Mutating a minibinder against the DNA polymerase III alpha subunit

The surface this binder covers is a short helical stretch and the neighboring strands of the Prosthecobacter DNA polymerase III alpha subunit, a mix of hydrophobic and positively charged side chains. All structures here are models, and every effect on binding is an estimate that no experiment has tested.

Target sequence: MDWRTYCPISELHHYKNQRVTICGLIIVSRSHLQQDGQPMKFISICDRTGIVECEIFAAAYRAHGLATVRHPVVQVTGDVKPFDNGQGFTLDVWRVAGPRVL

Starting binder, 90 residues: SVIMNAPFAIENAMTLVNKLIAQAKAAGDKKSLKKLEKLFGQLDDLADQYDDAVPNVTDKKKQARILRRLKRAAKKIMKKLKKFDRKFNN

Modelled complex:
Amino acid sequence: MDWRTYCPISELHHYKNQRVTICGLIIVSRSHLQQDGQPMKFISICDRTGIVECEIFAAAYRAHGLATVRHPVVQVTGDVKPFDNGQGFTLDVWRVAGPRVL
Amino acid sequence: SVIMNAPFAIENAMTLVNKLIAQAKAAGDKKSLKKLEKLFGQLDDLADQYDDAVPNVTDKKKQARILRRLKRAAKKIMKKLKKFDRKFNN
């Protein structure tokens, strides 16, 4: 992956269990408190090539979660996590930020 | 934990203000839109203060005091937004 470009969402299936950065529009957003009071958030991001669900657990939410309500377009860095049934994947989020300005 | 309540309070208010901004735009309600955009700016400032405090304020007592203040400020804005929501959708 080029550090100056984003991985197209349609290409994510090539990067299972690897860390990638994507950029796109948040089209679905859902937050809740877990049983221990820790927040988590699910967002669906689309680019020109596809849609992916991203999971933002407590540590990533605490550090980066507010970016998802400050910006309609975000860059998301995370690990491509295959579903247990092998059909599809999510992005396990490490970092969220507003779009790059360069 | 109590310290996690600040970002959640800010997020909840930001979510509502964004919903209300979209509704005011759709209705052509320029007065409400102007007021709502001002409230969004106040929330964005709270989010910026939160994002600054978490990595940069290493004294845990000082950090907690800042986060409690941010939570309280976000909840005050949320009360204003809920009044807007009731009037706008009634």
């Amino acid at each position: 992956m080029d550090w100056r470009t984003y991985c197209p969402i349609s290409e994510l299936h090539h990067y299972k269990n690897q860390r990638v950065t994507i950029c796109g529009l948040i089209i679905v957003s859902r937050s809740h408190l877990q049983q221990d009071g820790q927040p988590m958030k699910f967002i669906s991001i689309c680019d020109r090539t596809g849609i992916v669900e991203c999971e933002i657990f407590a540590a990533a939410y605490r550090a980066h979660g507010l970016a998802t309500v400050r910006h309609p377009v975000v860059q998301v860095t995370g690990d491509v996590k295959p579903f247990d049934n092998g059909q599809g994947f999510t992005l396990d989020v490490w970092r969220v930020a507003g779009p790059r300005v360069l | 934990s109590v310290i996690m309540n600040a970002p959640f309070a800010i997020e909840n208010a930001m979510t509502l203000v964004n919903k209300l901004i979209a509704q005011a735009k759709a209705a052509g309600d320029k007065k409400s839109l102007k007021k709502l955009e001002k409230l969004f700016g106040q929330l964005d400032d709270l989010a910026d203060q939160y994002d600054d405090a978490v990595p940069n304020v290493t004294d845990k007592k000082k950090q907690a005091r800042i986060l409690r203040r941010l939570k309280r400020a976000a909840k005050k804005i949320m009360k204003k937004l809920k009044k807007f929501d009731r009037k706008f959708n009634n």

Mutations are always in the binder, and each variant is built from and compared with the working design, the best one so far.

1. Ile10 to Ser and Met14 to His alter the first helix, where Ile10 rests on the target's Leu66 and Met14 on its Val69 and Arg70. This variant is predicted to be a much weaker binder. No reliable complex emerges, plausibly because polar side chains cover a greasy patch poorly.

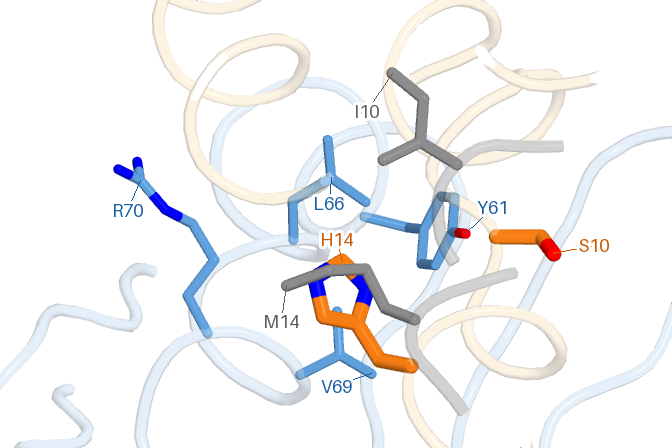
Ile10 to Ser and Met14 to His overlaid on the earlier pose near target Leu66, Val69 and Arg70, with old side chains gray, new ones orange and target residues blue. Throughout, dashed lines are the polar contacts of just the one model drawn; only those that persist from model to model count as bonds in the text.

2. In the second helix, Phe40 to Arg replaces a residue grazing target Val69 and Arg70, and Asp51 to Asn removes a salt bridge to Arg70. The pair is likely an improvement, and both mutations enter the working design. The binder's Arg40 finds no steady partner and Asn51 only brushes target Ala63 and Arg70, so the contacts don't explain the gain.

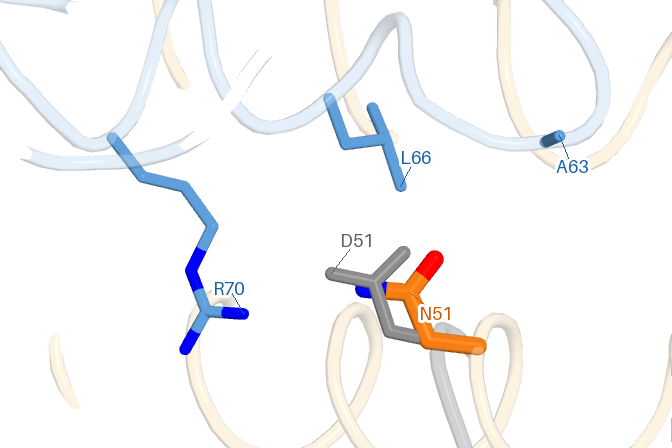
Asp51 to Asn beside target Ala63, Leu66 and Arg70.

3. Ala47 to Trp and Tyr50 to His come next. Ala47 sits against target Arg70, while Tyr50 packs on Arg62 and Leu66 and hydrogen-bonds to the Arg62 backbone. The predicted outcome is a steep decline, with no dependable docking. Tryptophan may crowd the interface, and histidine may be too short to replace tyrosine.

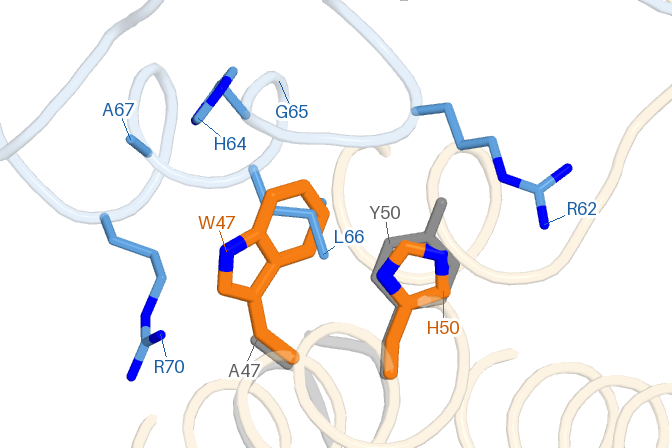
Ala47 to Trp and Tyr50 to His overlaid on the earlier pose near target Arg62, Leu66 and Arg70.

4. Asn5 to Gln changes a residue skimming target Leu33 and Gly37, and Ile10 to Lys changes one lying on Leu66. Together they are predicted to leave a far poorer binder. The model cannot place it convincingly, perhaps because lysine brings a charge onto a hydrophobic spot.

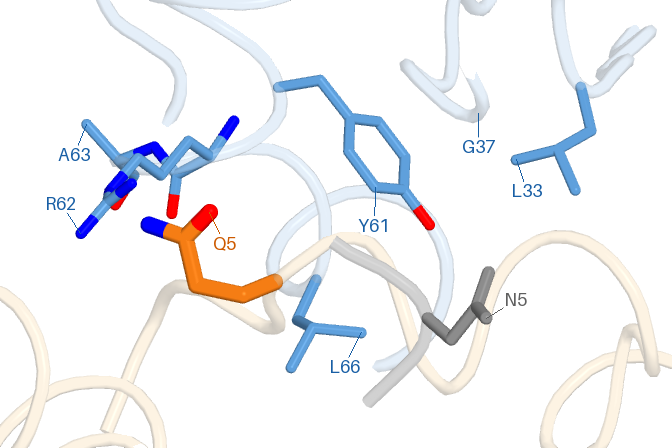
Asn5 to Gln overlaid on the earlier pose near target Leu33 and Gly37.

5. Pro55 to Glu and Asp85 to Tyr, in the second and third helices, involve residues with no lasting target contact. The variant is expected to bind about as well as the working design, which stays. Neither new side chain engages the target, and the binder's Phe8 slips off target His32 at no evident cost.

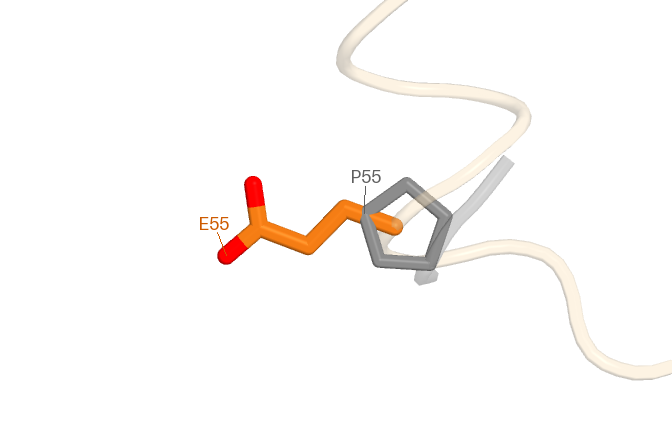
Pro55 to Glu, with no target residue near enough to draw.

6. Pro7 to Ala changes a first-helix residue packed on target Tyr61 and Leu66, while Asn51 to Asp reverts one at the fringe of Ala63 and Arg70. The complex is predicted to form about as readily, and neither is kept. Ala7 makes only glancing contact, Asp51 regains its salt bridge, and the binder's Phe8 shifts from target Ser31 and His32 to Tyr61. Gains and losses may cancel.

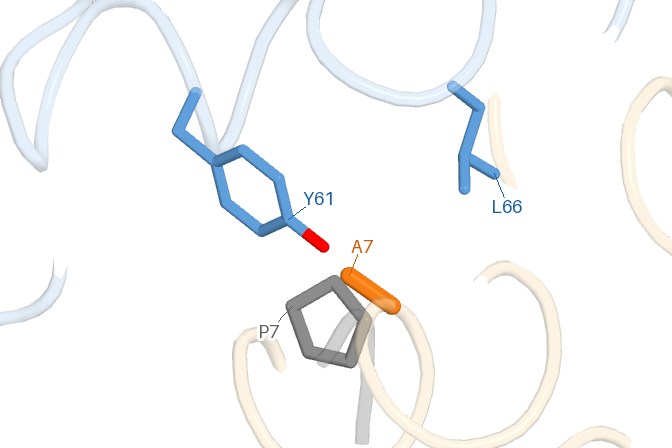
Pro7 to Ala beside target Tyr61 and Leu66.

7. Asp48 to Pro removes a salt bridge to target Arg70, and Gln63 to Leu alters a third-helix residue that just reaches target Arg62. This is a much weaker binder in the prediction, with no settled pose. Besides losing the charge, proline lacks a backbone NH and could distort the second helix.

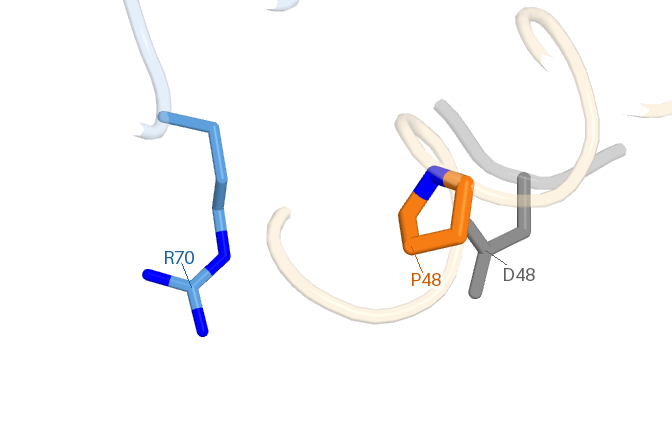
Asp48 to Pro beside target Arg70.

8. Ile3 to Gln is paired with Glu11 to Met. Ile3 has no steady partner, whereas Glu11 forms a salt bridge with target Lys41, hydrogen-bonds to Ser31 and Tyr61, and packs on Val69. The result is likely a major setback. Gln3 stays unengaged, and Met11 packs broadly on target Lys41, Tyr61, Gly65, Leu66 and Val69. The extra packing apparently cannot replace the carboxylate's polar bonds.

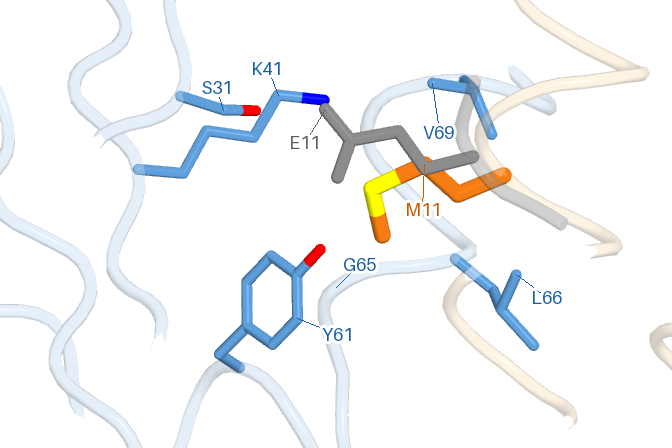
Glu11 to Met among target Ser31, Lys41, Tyr61 and Val69.

9. Asn18 to Asp changes a first-helix hydrogen-bond partner of the target's Val69 backbone, and Asp44 to Gly removes a second-helix salt bridge to Arg70. The computed outcome is a sharp decline. Asp18 loses contact, probably because a carboxylate cannot donate a hydrogen bond as an amide can. Gly44 hardly reaches Arg70, and the binder's Arg40 now sits near that like charge.

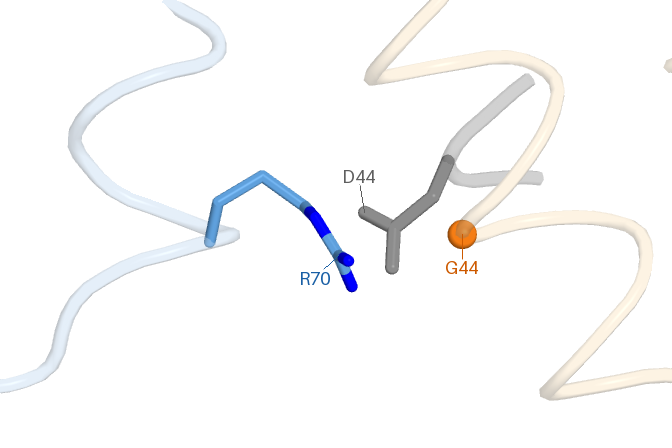
Asp44 to Gly beside target Arg70.

10. Ile10 to Ala shortens the side chain on target Leu66, and Ala47 to Phe enlarges the one against Arg70. The prediction is a far poorer binder with no trustworthy pose. A cavity at the first site or a clash at the second could account for it.

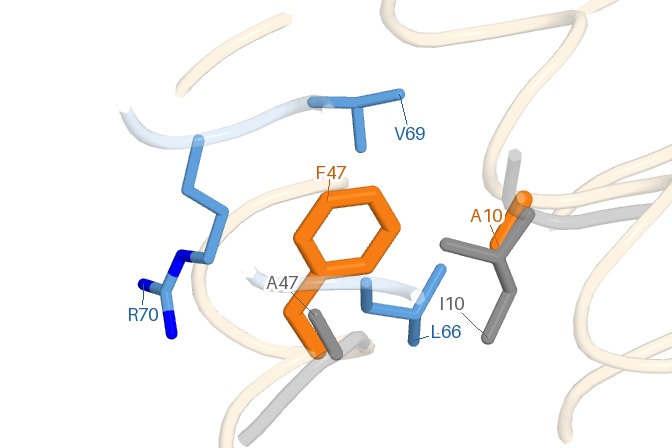
Ile10 to Ala and Ala47 to Phe near target Leu66, Val69 and Arg70.

11. Ala47 to Glu and Tyr50 to Leu revisit the residues facing target Arg70, Arg62 and Leu66. The variant is modeled as much worse than the working design and finds no clear binding mode. Glutamate may not fit despite its complementary charge, and leucine has no hydroxyl to offer the Arg62 backbone.

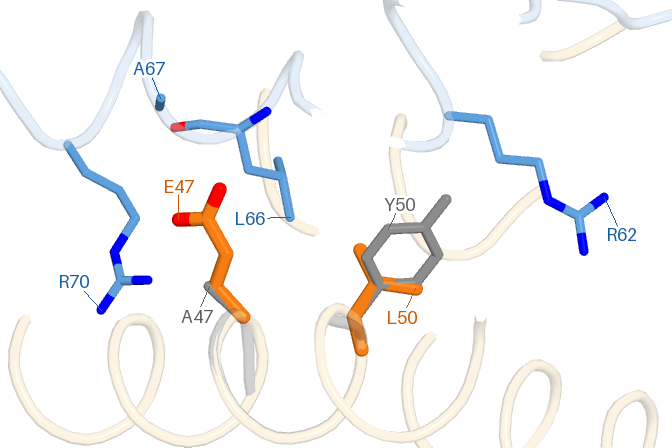
Ala47 to Glu and Tyr50 to Leu overlaid on the earlier pose near target Arg62, Leu66 and Arg70.

12. Ile10 to Val trims a carbon from the contact with target Leu66, and Asp44 to Glu adds one to the side chain paired with Arg70. The complex is predicted to form less readily. Val10 still packs and Glu44 keeps the salt bridge, so the contacts offer no clear cause, though exact length may matter.

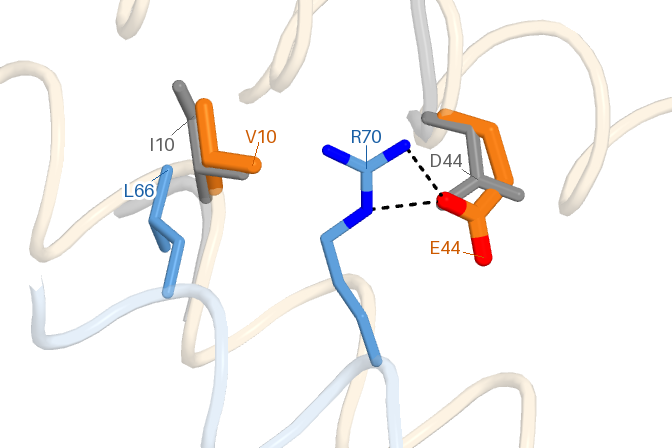
Ile10 to Val and Asp44 to Glu beside target Leu66 and Arg70.

13. Asn5 to Asp puts a charge at the edge of target Leu33 and Gly37, and Asp44 to Val takes one away from beside Arg70. This variant is expected to bind far more weakly, and its placement is uncertain. Losing the salt bridge is a plausible cause, although Asp5 may contribute.

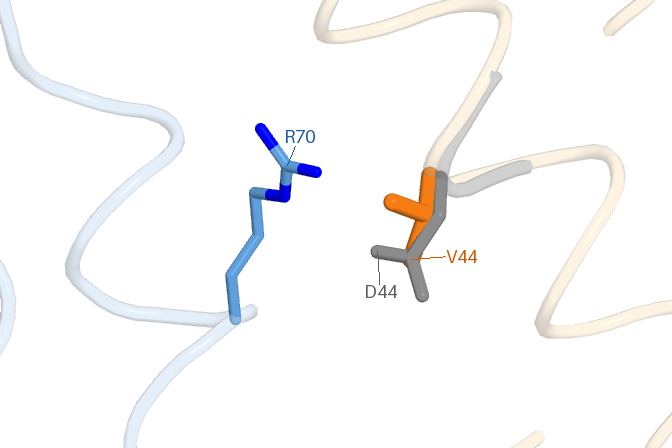
Asp44 to Val overlaid on the earlier pose beside target Arg70.

14. Met14 to Val and Ala47 to Tyr change the residues on target Val69 and Arg70, respectively. They are likely a severe setback, yielding no credible complex. Valine may fall short of its partner, and tyrosine again suggests too much bulk at position 47.

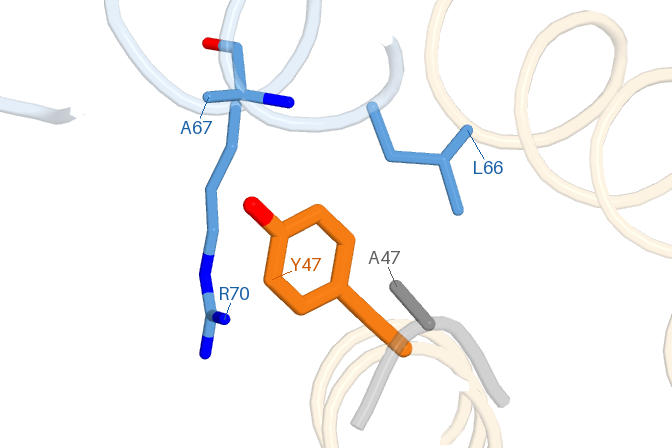
Ala47 to Tyr near target Leu66, Ala67 and Arg70.

15. Pro7 to Met changes the residue on target Tyr61 and Leu66, and Pro55 to Glu one clear of the interface. The predicted outcome is a large improvement, and both join the working design. Met7 keeps the same partners, while Glu55 has none. The binder's Ile3 gains target Arg62, Phe8 moves from Ser31 and His32 to Tyr61, and Glu11 releases Ser31. Similar shifts accompanied Ala7 without benefit, and Glu55 appeared in a neutral variant, so fuller hydrophobic packing by methionine is the likeliest explanation, though it isn't tested alone.

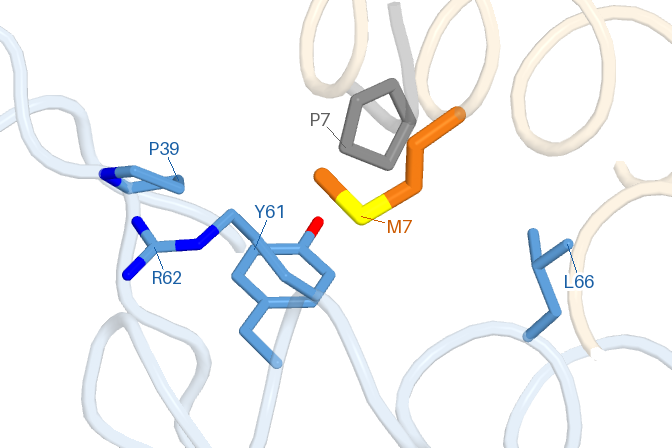
Pro7 to Met among target Pro39, Tyr61, Arg62 and Leu66.

16. Glu11 to Trp replaces the partner of target Lys41 and Tyr61, and Arg40 to Glu replaces a residue now hydrogen-bonded to the target's Arg70 backbone. These are predicted to leave a much poorer binder without a stable pose. As with methionine, losing the carboxylate at position 11 may be responsible, though Glu40 also cannot donate arginine's hydrogen bond.

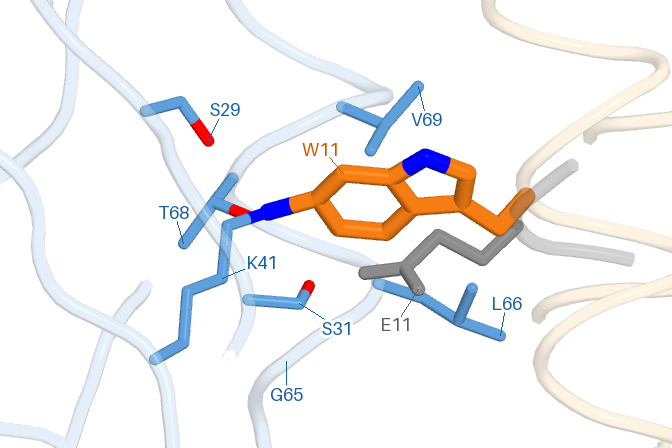
Glu11 to Trp near target Ser31, Lys41, Leu66 and Val69.

17. Met14 to Phe changes the residue on target Val69, and Asp85 to Tyr one away from the target. The variant is computed to bind about as well as the working design and is not adopted. Phe14 covers Val69 and also Arg70, while Tyr85 remains unengaged. Position 14 seems to accept another large hydrophobe.

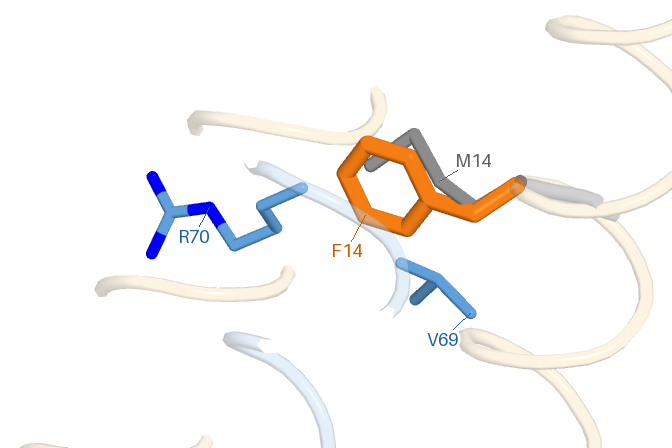
Met14 to Phe beside target Val69 and Arg70.

18. Asn18 to Val and Asp44 to Ser replace the hydrogen bond to the target's Val69 backbone and the salt bridge to Arg70. The complex is expected to form less readily. Val18 merely grazes Val69, and Ser44 hydrogen-bonds to Arg70, probably only a partial substitute for a charge pair.

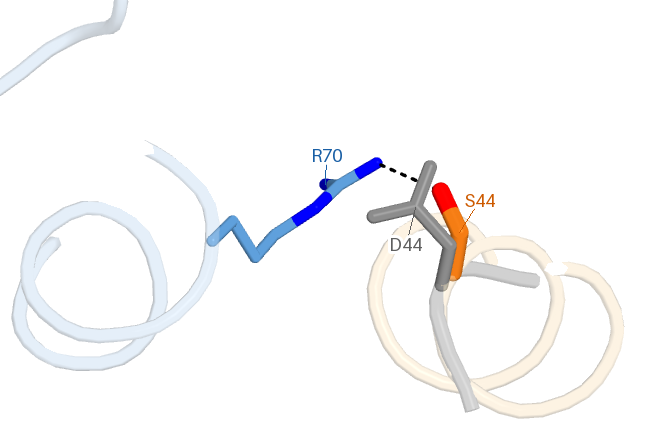
Asp44 to Ser beside target Arg70.

19. Met4 to Leu changes the residue on target Pro39, and Tyr50 to His the one that covers Leu66 and bonds to the Arg62 backbone. This is predicted to be a far weaker binder. Leu4 packs on Pro39 and Arg62, while the binder's Ile3 loses Arg62. His50 keeps Leu66 but misses the backbone hydrogen bond, a plausible source of the drop.

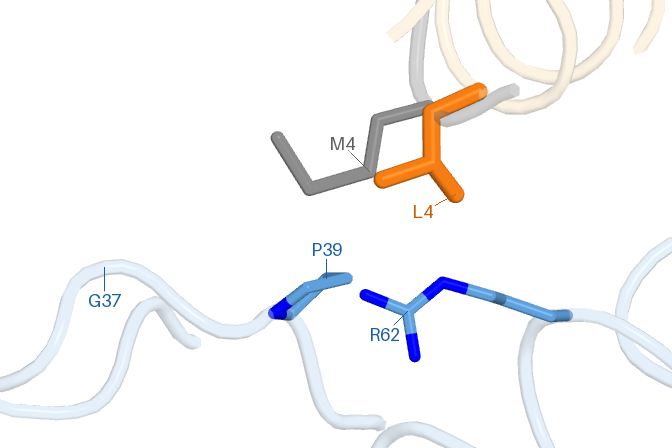
Met4 to Leu near target Gly37, Pro39 and Arg62.

The best design overall is variant 15, carrying Pro7 to Met, Phe40 to Arg, Asp51 to Asn and Pro55 to Glu. It has a confidently modeled interface and is predicted to bind far better than the starting design.

Final sequence: SVIMNAMFAIENAMTLVNKLIAQAKAAGDKKSLKKLEKLRGQLDDLADQYNDAVENVTDKKKQARILRRLKRAAKKIMKKLKKFDRKFNN

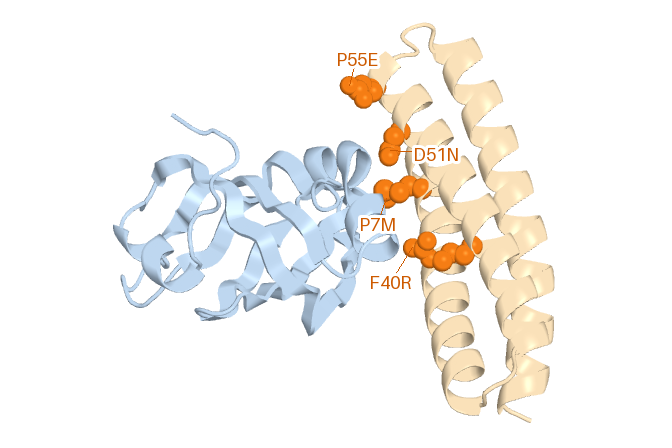
The final complex, with the target pale blue, the binder pale orange and side chains that differ from the start as orange spheres.

Since mutations come in pairs, preferences at single positions are inferences. The predictions favor hydrophobic cover for the target's Tyr61, Leu66 and Val69, supplied by the binder's Met7, Ile10 and Met or Phe at 14, with Met4 and Phe8 on target Pro39. They also favor well-placed polar anchors: Glu11 for target Lys41 and Tyr61, Asn18 for the Val69 backbone, and Tyr50 for the Arg62 backbone. Around target Arg70, the preferred binder has Asp44 and Asp48 with a small Ala47 between them and Arg40 reaching the backbone, while a further acid at 51 appears dispensable.

The predictions argue against shrinking position 10 or making it polar, enlarging 47, putting proline at 48, and trading those polar anchors for hydrophobic side chains, even ones that touch more of the target.